The starting design is a nanobody that sits across a group of helices and a neighbouring strand on the large ribosomal subunit protein uL13. The structures and binding effects described here are presumably sensible estimates, but they come from a prediction model and none has been measured.

The target sequence is: MKSYLAKPQEIERKWYVIDVAGKPLGRAASQIASILRGKNKPIYTPNVDTGDYVIVLNAEKVLLTGKKADQKMFRHHTLYPGGLKEMSYKDAIAKKADFVFYEAVRRMLPSGVLGRKMIKKLKVYKGEEHNNEAQKPEVLELKY

The starting nanobody is: EVQLVESGGGLVQAGGSLRLSCVASGIDVEDYELAWYRQPPGNERDWVATILEQYIIDADSVKGRFTVSRDNAKNTLYLQMNSLEPEDTATYYCWDEDNKIWGQGTLVTVSS

Numbering runs sequentially along each chain, without any antibody scheme. The binder's CDR2 residues T50, L52, Y55 and I57 gather around the target's F99, with L52 and Y55 also covering Y102. CDR1 faces the target's basic R106, R116 and K120, while the binder's W95 and W102 rest against a target loop around L79. Each mutant is compared with the template, the best design so far, which at first is this one.

What does Y32F+E53K do? The binder's Y32 lies against the target's R116 and hydrogen-bonds to it, while E53 rests on the target's Y102. The pair is predicted to weaken binding, and the model finds no reliable placement for the mutant. Losing the hydroxyl or adding positive charge near a basic surface could each be responsible.

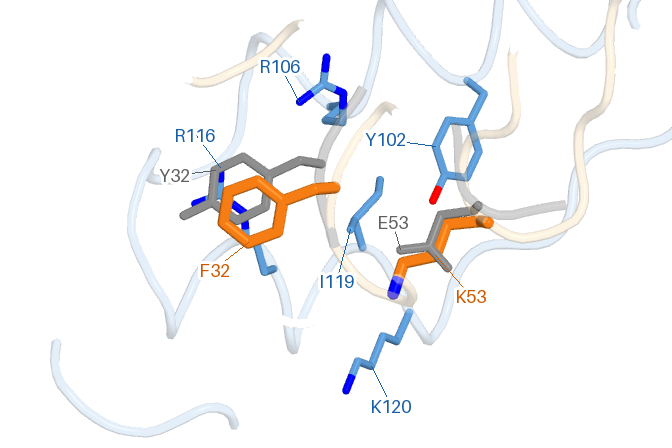
E53K and Y32F near the target's Y102, R106, R116 and K120, with old side chains in gray, new ones in orange and target residues in blue. The close-ups each come from a single predicted structure, whose polar contacts are dashed; the text counts only contacts that most of the models share.

How about E30W+E97S? The binder's E30 forms a salt bridge with the target's K120, and E97 has no consistent partner. This mutant is predicted to be deleterious, and its position on the target is uncertain. Tryptophan cannot keep the salt bridge, though the serine may also contribute.

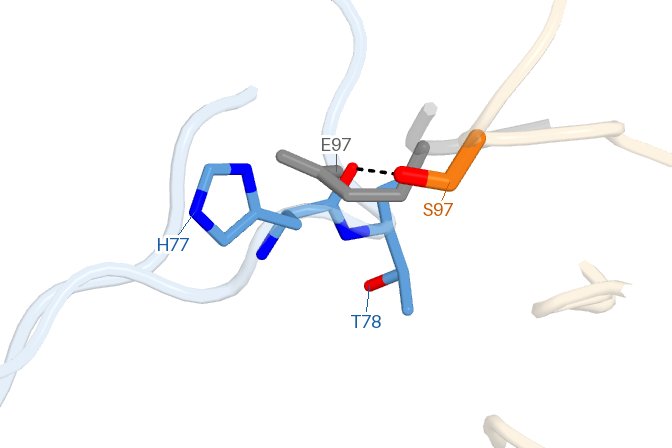
E97S beside the target's H77 and T78.

What happens with E33R+I57P? The binder's E33 pairs with the target's R106 but also sits near the like-charged E103. I57 nestles against the target's K95, K96 and F99. Together the replacements are predicted to destabilize the complex, leaving no clear binding mode. Proline may distort CDR2, so this says little about arginine alone.

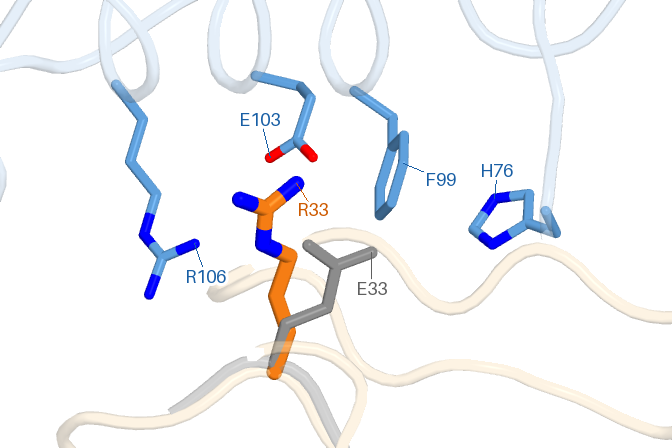
E33R laid onto the template's pose, with the target's H76, F99, E103 and R106.

What does K100E do on its own? The binder's K100, in CDR3, only grazes the target's L79. The charge reversal is predicted to be deleterious. No dependable pose emerges, and such a marginal original contact does not explain why.

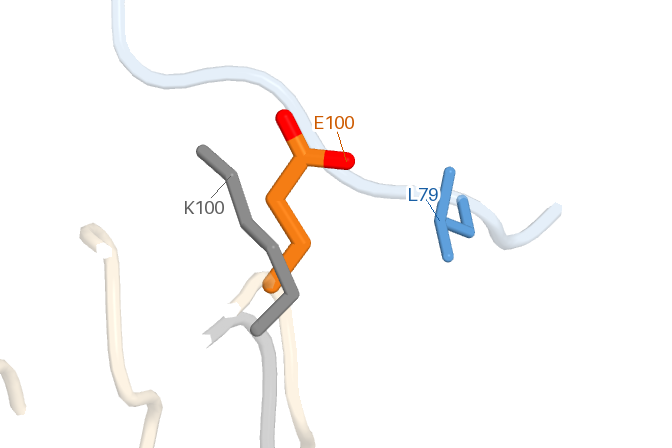
K100E next to the target's L79.

And E33Y+I57L? Here the binder's E33, near the target's E103 and R106, becomes aromatic, and I57, against K95, K96 and F99, becomes its isomer. Weaker binding is predicted, with no trustworthy arrangement of the chains. The loss of charge at 33 or the altered branching at 57 might account for it.

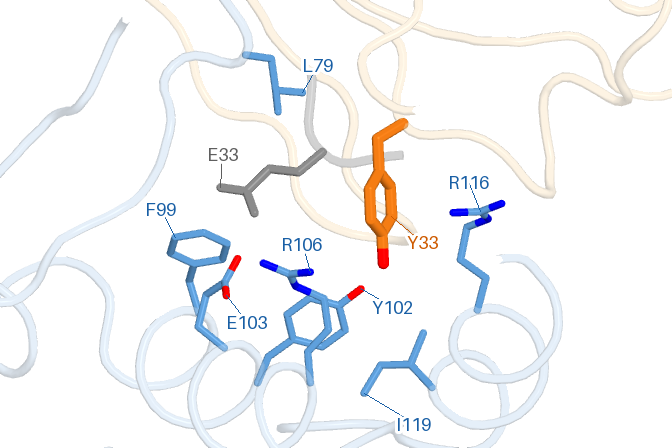
E33Y among the target's F99, Y102, E103 and R106.

How does I57R fare? The binder's isoleucine lies against the target's F99 and the lysines K95 and K96. Arginine is predicted to destabilize the complex, and the model cannot settle on a pose. A long cationic side chain is probably a poor substitute for a compact hydrophobic one beside those lysines.

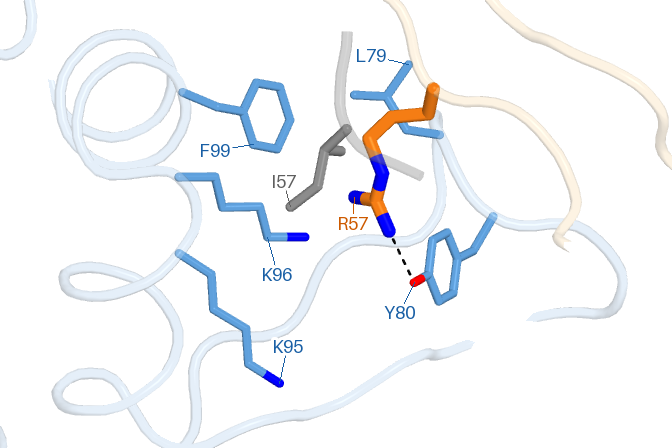
I57R with the target's K95, K96 and F99.

What about Y55W+D58N? The binder's Y55 contacts the target's D98, F99, Y102 and V124 and hydrogen-bonds to the V124 backbone. D58 has a hydrogen bond to the target's K95 that involves backbone. The combination is predicted to be deleterious and docks without confidence. Tryptophan is bulkier and lacks the hydroxyl, which makes it a plausible cause, but D58N also removes a charge near a lysine.

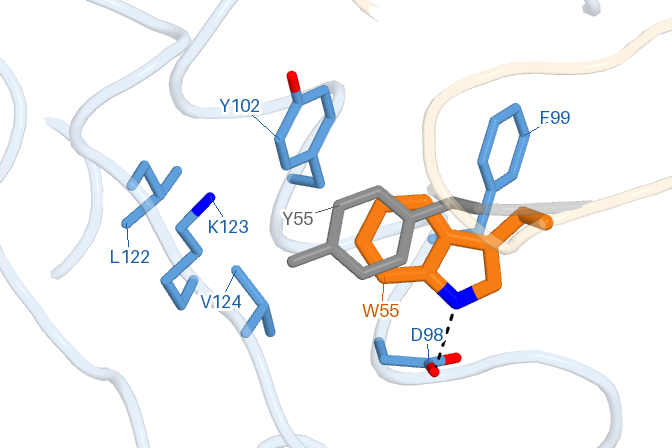
Y55W with the target's D98, F99, Y102 and V124.

What comes of W95F+K100E? The binder's W95 leans on the target's L79, which K100 only brushes. This pair is predicted to strengthen binding and becomes the template. F95 has no lasting target contact, while E100 hydrogen-bonds to the target's H76. Since K100E alone was unfavourable, the gain seems to need W95F, either for its own effect or because the smaller ring lets the glutamate find a partner.

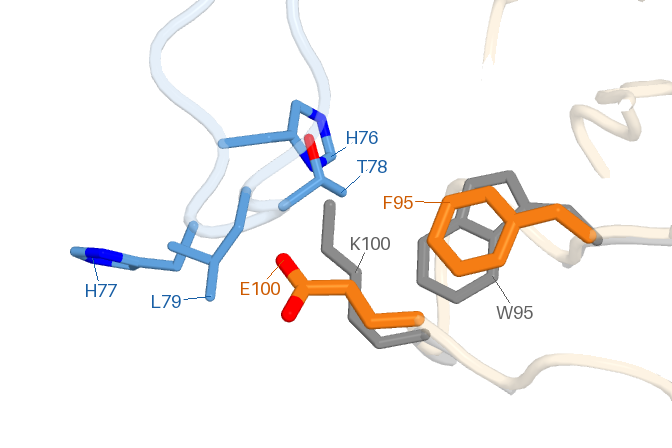
W95F and K100E beside the target's H76, H77, T78 and L79.

How does this template respond to Y32H+F95I? The binder's Y32 still lies against the target's R116 and hydrogen-bonds to it, and F95 has no regular partner. The replacements are predicted to weaken binding. H32 only skims the target's R106 and R116, and I95 finds no steady contact. The nanobody shifts, gaining a salt bridge from its D31 to R116 but losing contact between its W47 and the target's G83. The looser hold at 32 is a likely contributor, although it is not isolated.

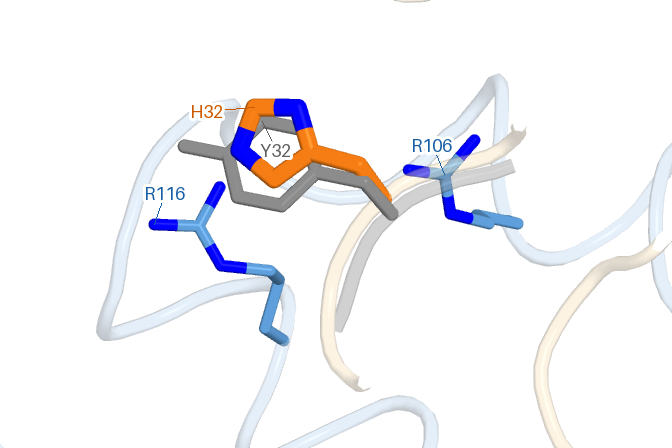
Y32H near the target's R106 and R116.

What is the effect of E53V? In this template the binder's E53 rests on the target's Y102 and also forms a salt bridge with K120. Valine is predicted to be deleterious, and the mutant has no well-defined pose. It gives up the charge and adds branching next to the backbone, either of which might matter in this loop.

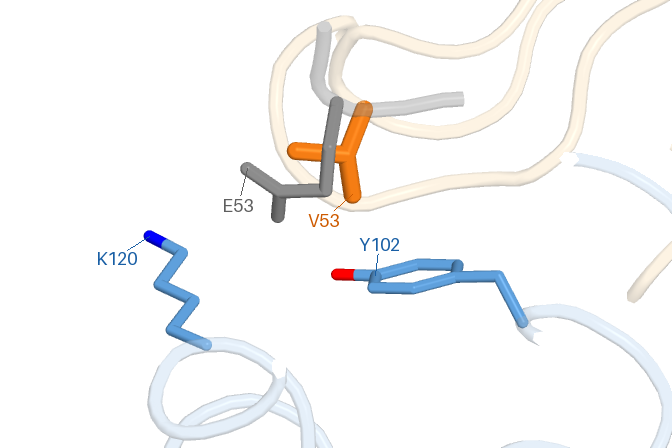
E53V with the target's Y102 and K120.

What if the replacements are D31E+Y55F? The binder's D31 touches the target's R116 and pairs with K120. Y55 lies among the target's D98, F99, Y102 and V124, bonded to the V124 backbone. Though chemically conservative, the pair is predicted to destabilize the complex severely, and no credible pose remains. Phenylalanine lacks the hydroxyl that presumably makes the V124 bond, and the longer glutamate may misplace its charge.

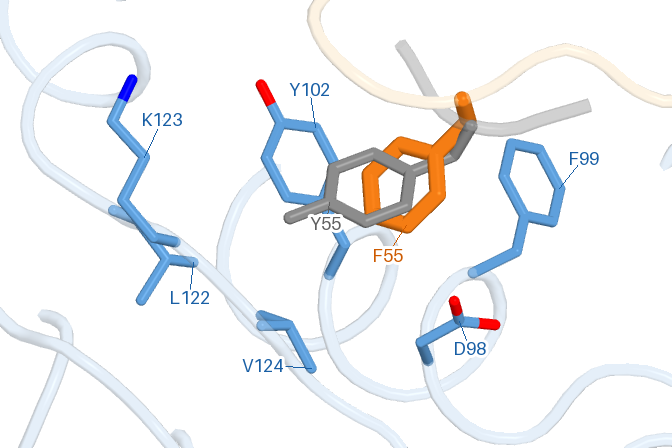
Y55F with the target's D98, F99, Y102 and V124.

Where does E33K+Q54E lead? The binder's E33 is attracted to the target's R106 and repelled by E103, while Q54 just reaches the target's K123. The mutant is predicted to be beneficial and takes over as the template. K33 lies against E103 and forms a salt bridge with it, despite the nearby positive charges of the target's R106 and R107. E54 still touches K123 only lightly, and the binder's D31 gains a salt bridge to the target's R116. Pairing with E103 may suit position 33 better, but the credit could be shared with Q54E. Arginine's earlier result came with a proline, so it does not settle the matter.

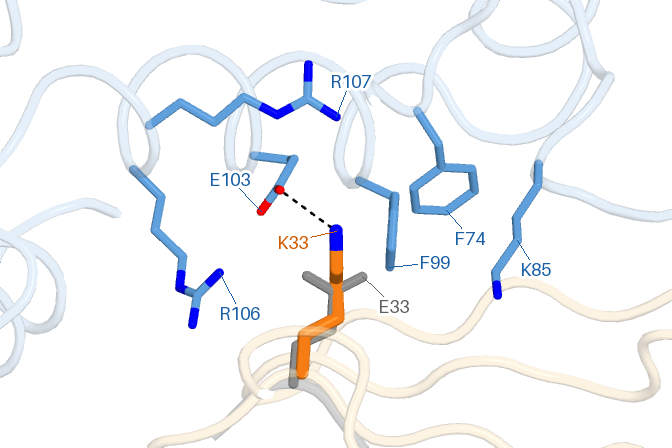
E33K with the target's F99, E103, R106 and R107.

What does E30Y+A59I bring? The binder's E30 now makes only glancing contact with the target's K120, as A59 does with the target's K95. The pair is predicted to weaken binding, and both larger side chains remain just as peripheral. The binder gains polar links from E53 to the target's Y102, I56 to K96 and D58 to K95. It loses contacts from T50 to the target's F99 and L52 to E103, along with the E53 salt bridge to K120. The new links apparently do not make up for looser central packing.

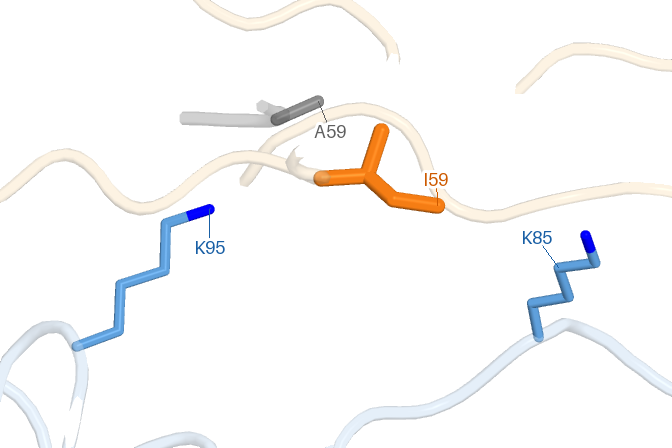
A59I near the target's K85 and K95.

How about F95K? The binder's F95 is at this point in faint contact with the target's K85. The replacement is predicted to be neutral, and the template stays. The new lysine has no consistent partner, and the nanobody moves, losing the links from its D31 to the target's R116 and its R45 to Y80. Position 95 seems to contribute little directly, although the contacts do not explain why those losses are tolerated.

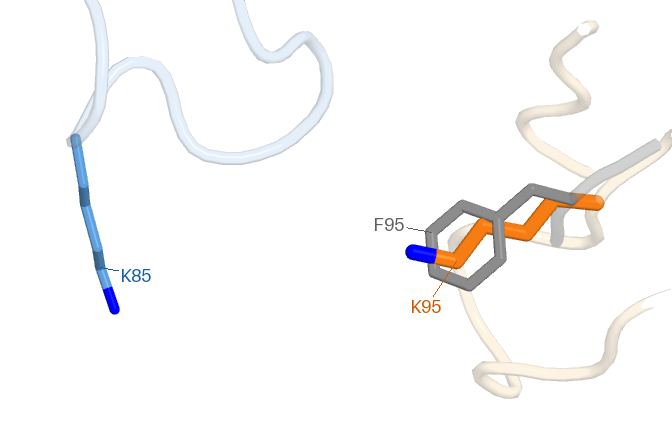
F95K beside the target's K85.

What happens with D31Y? The binder's D31 lies against the target's R116 and forms salt bridges with both R116 and K120. Tyrosine is predicted to be strongly deleterious, and the model can no longer place the nanobody reliably. This single replacement suggests that a small acidic side chain suits the spot far better than a bulky neutral ring.

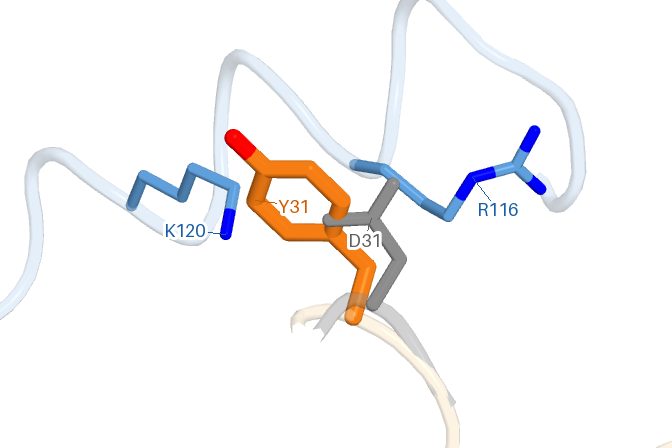
D31Y laid onto the template's pose, with the target's R116 and K120.

How does L52I+Y55F turn out? The binder's L52 sits among the target's F99, Y102, E103 and R106. Y55 shares F99 and Y102 and also reaches the target's D98 and V124, with its backbone hydrogen bond. Much weaker binding is predicted, without any convincing pose. Both mutants carrying Y55F fare very poorly, which points to the hydroxyl, but Y55F is never tried alone and isoleucine may also fit badly.

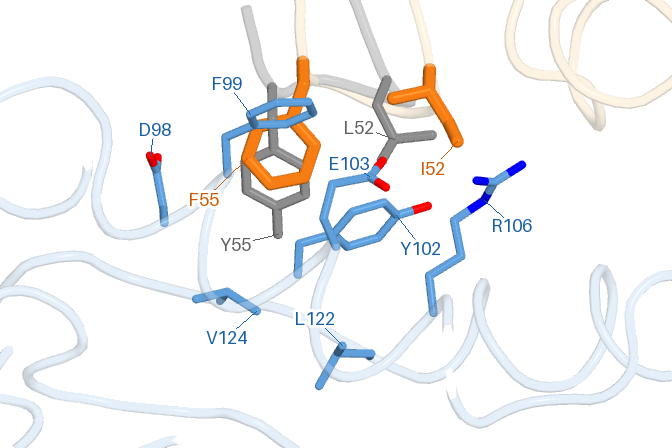
Y55F and L52I with the target's F99, Y102, E103, R106 and V124.

What does E53A do? The binder's E53 contacts the target's Y102 and pairs with K120. Alanine is predicted to stabilize the complex, so this mutant becomes the template. A53 keeps the Y102 contact, and the binder's E30 takes up a salt bridge with K120. The charge at 53 thus looks dispensable, and valine's trouble on an earlier template more likely came from its branched shape.

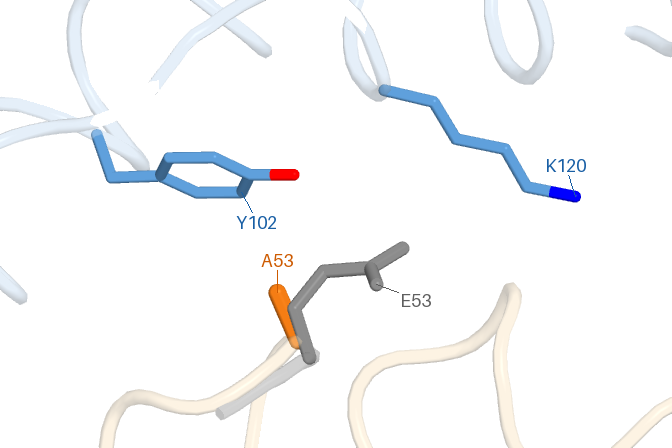
E53A with the target's Y102 and K120.

And I57Y+D98E? The binder's I57 rests against the target's K95, K96 and F99, and the binder's D98 pairs with the target's R106. This mutant is predicted to weaken binding greatly. E98 keeps the salt bridge, and Y57 keeps the old contacts while adding the target's F74 and M87. However, the nanobody shifts, breaking the D31 salt bridge to the target's R116, the W47 contact with M87 and the D58 hydrogen bond to K95. The larger ring may push the binder out of register, though the longer acid could contribute too.

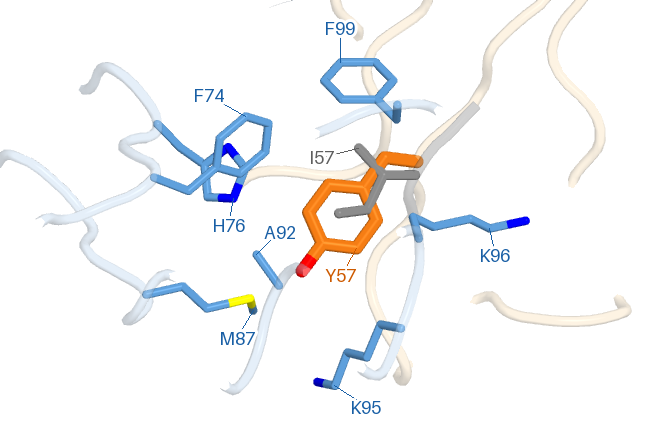
I57Y with the target's F74, M87, K95, K96 and F99.

The best design overall carries E33K+E53A+Q54E+W95F+K100E. It is predicted to bind far better than the starting nanobody, with moderate confidence in the modelled interface.

Its sequence is: EVQLVESGGGLVQAGGSLRLSCVASGIDVEDYKLAWYRQPPGNERDWVATILAEYIIDADSVKGRFTVSRDNAKNTLYLQMNSLEPEDTATYYCFDEDNEIWGQGTLVTVSS

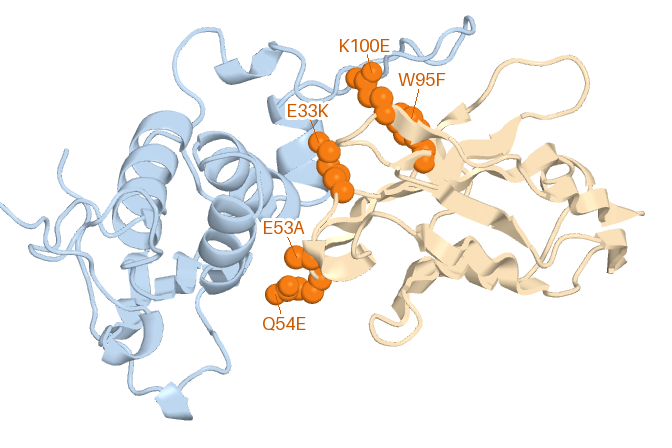
The whole final complex, with the target in pale blue, the binder in pale orange and side chains that differ from the start as orange spheres.

The predictions favor a closely fitted hydrophobic centre over the target's F99 and Y102, supplied by the binder's T50, L52, Y55 and I57, with a small alanine at 53. Position 55 appears to want tyrosine, which can bond to the target's V124 backbone, and every mutant that replaces I57 is predicted to bind less well.

Around that centre, the favored charges complement the target's. The binder's E30 and D31 meet the target's K120, D31 and Y32 hold R116, E54 pairs with K123, D60 with K95, and the binder's D98 with R106. The acidic E103 of the target is met by a lysine at 33. In the framework, the binder's Y37, E44 and W47 reach the target's H76, P81 and M87, while position 95 tolerates either phenylalanine or lysine.

The predictions argue against a bulky neutral residue at 31, valine at 53, arginine at 57 and, less directly, removing the hydroxyl at 32 or 55. They also give little reward to larger side chains whose added contacts come at the cost of the existing fit.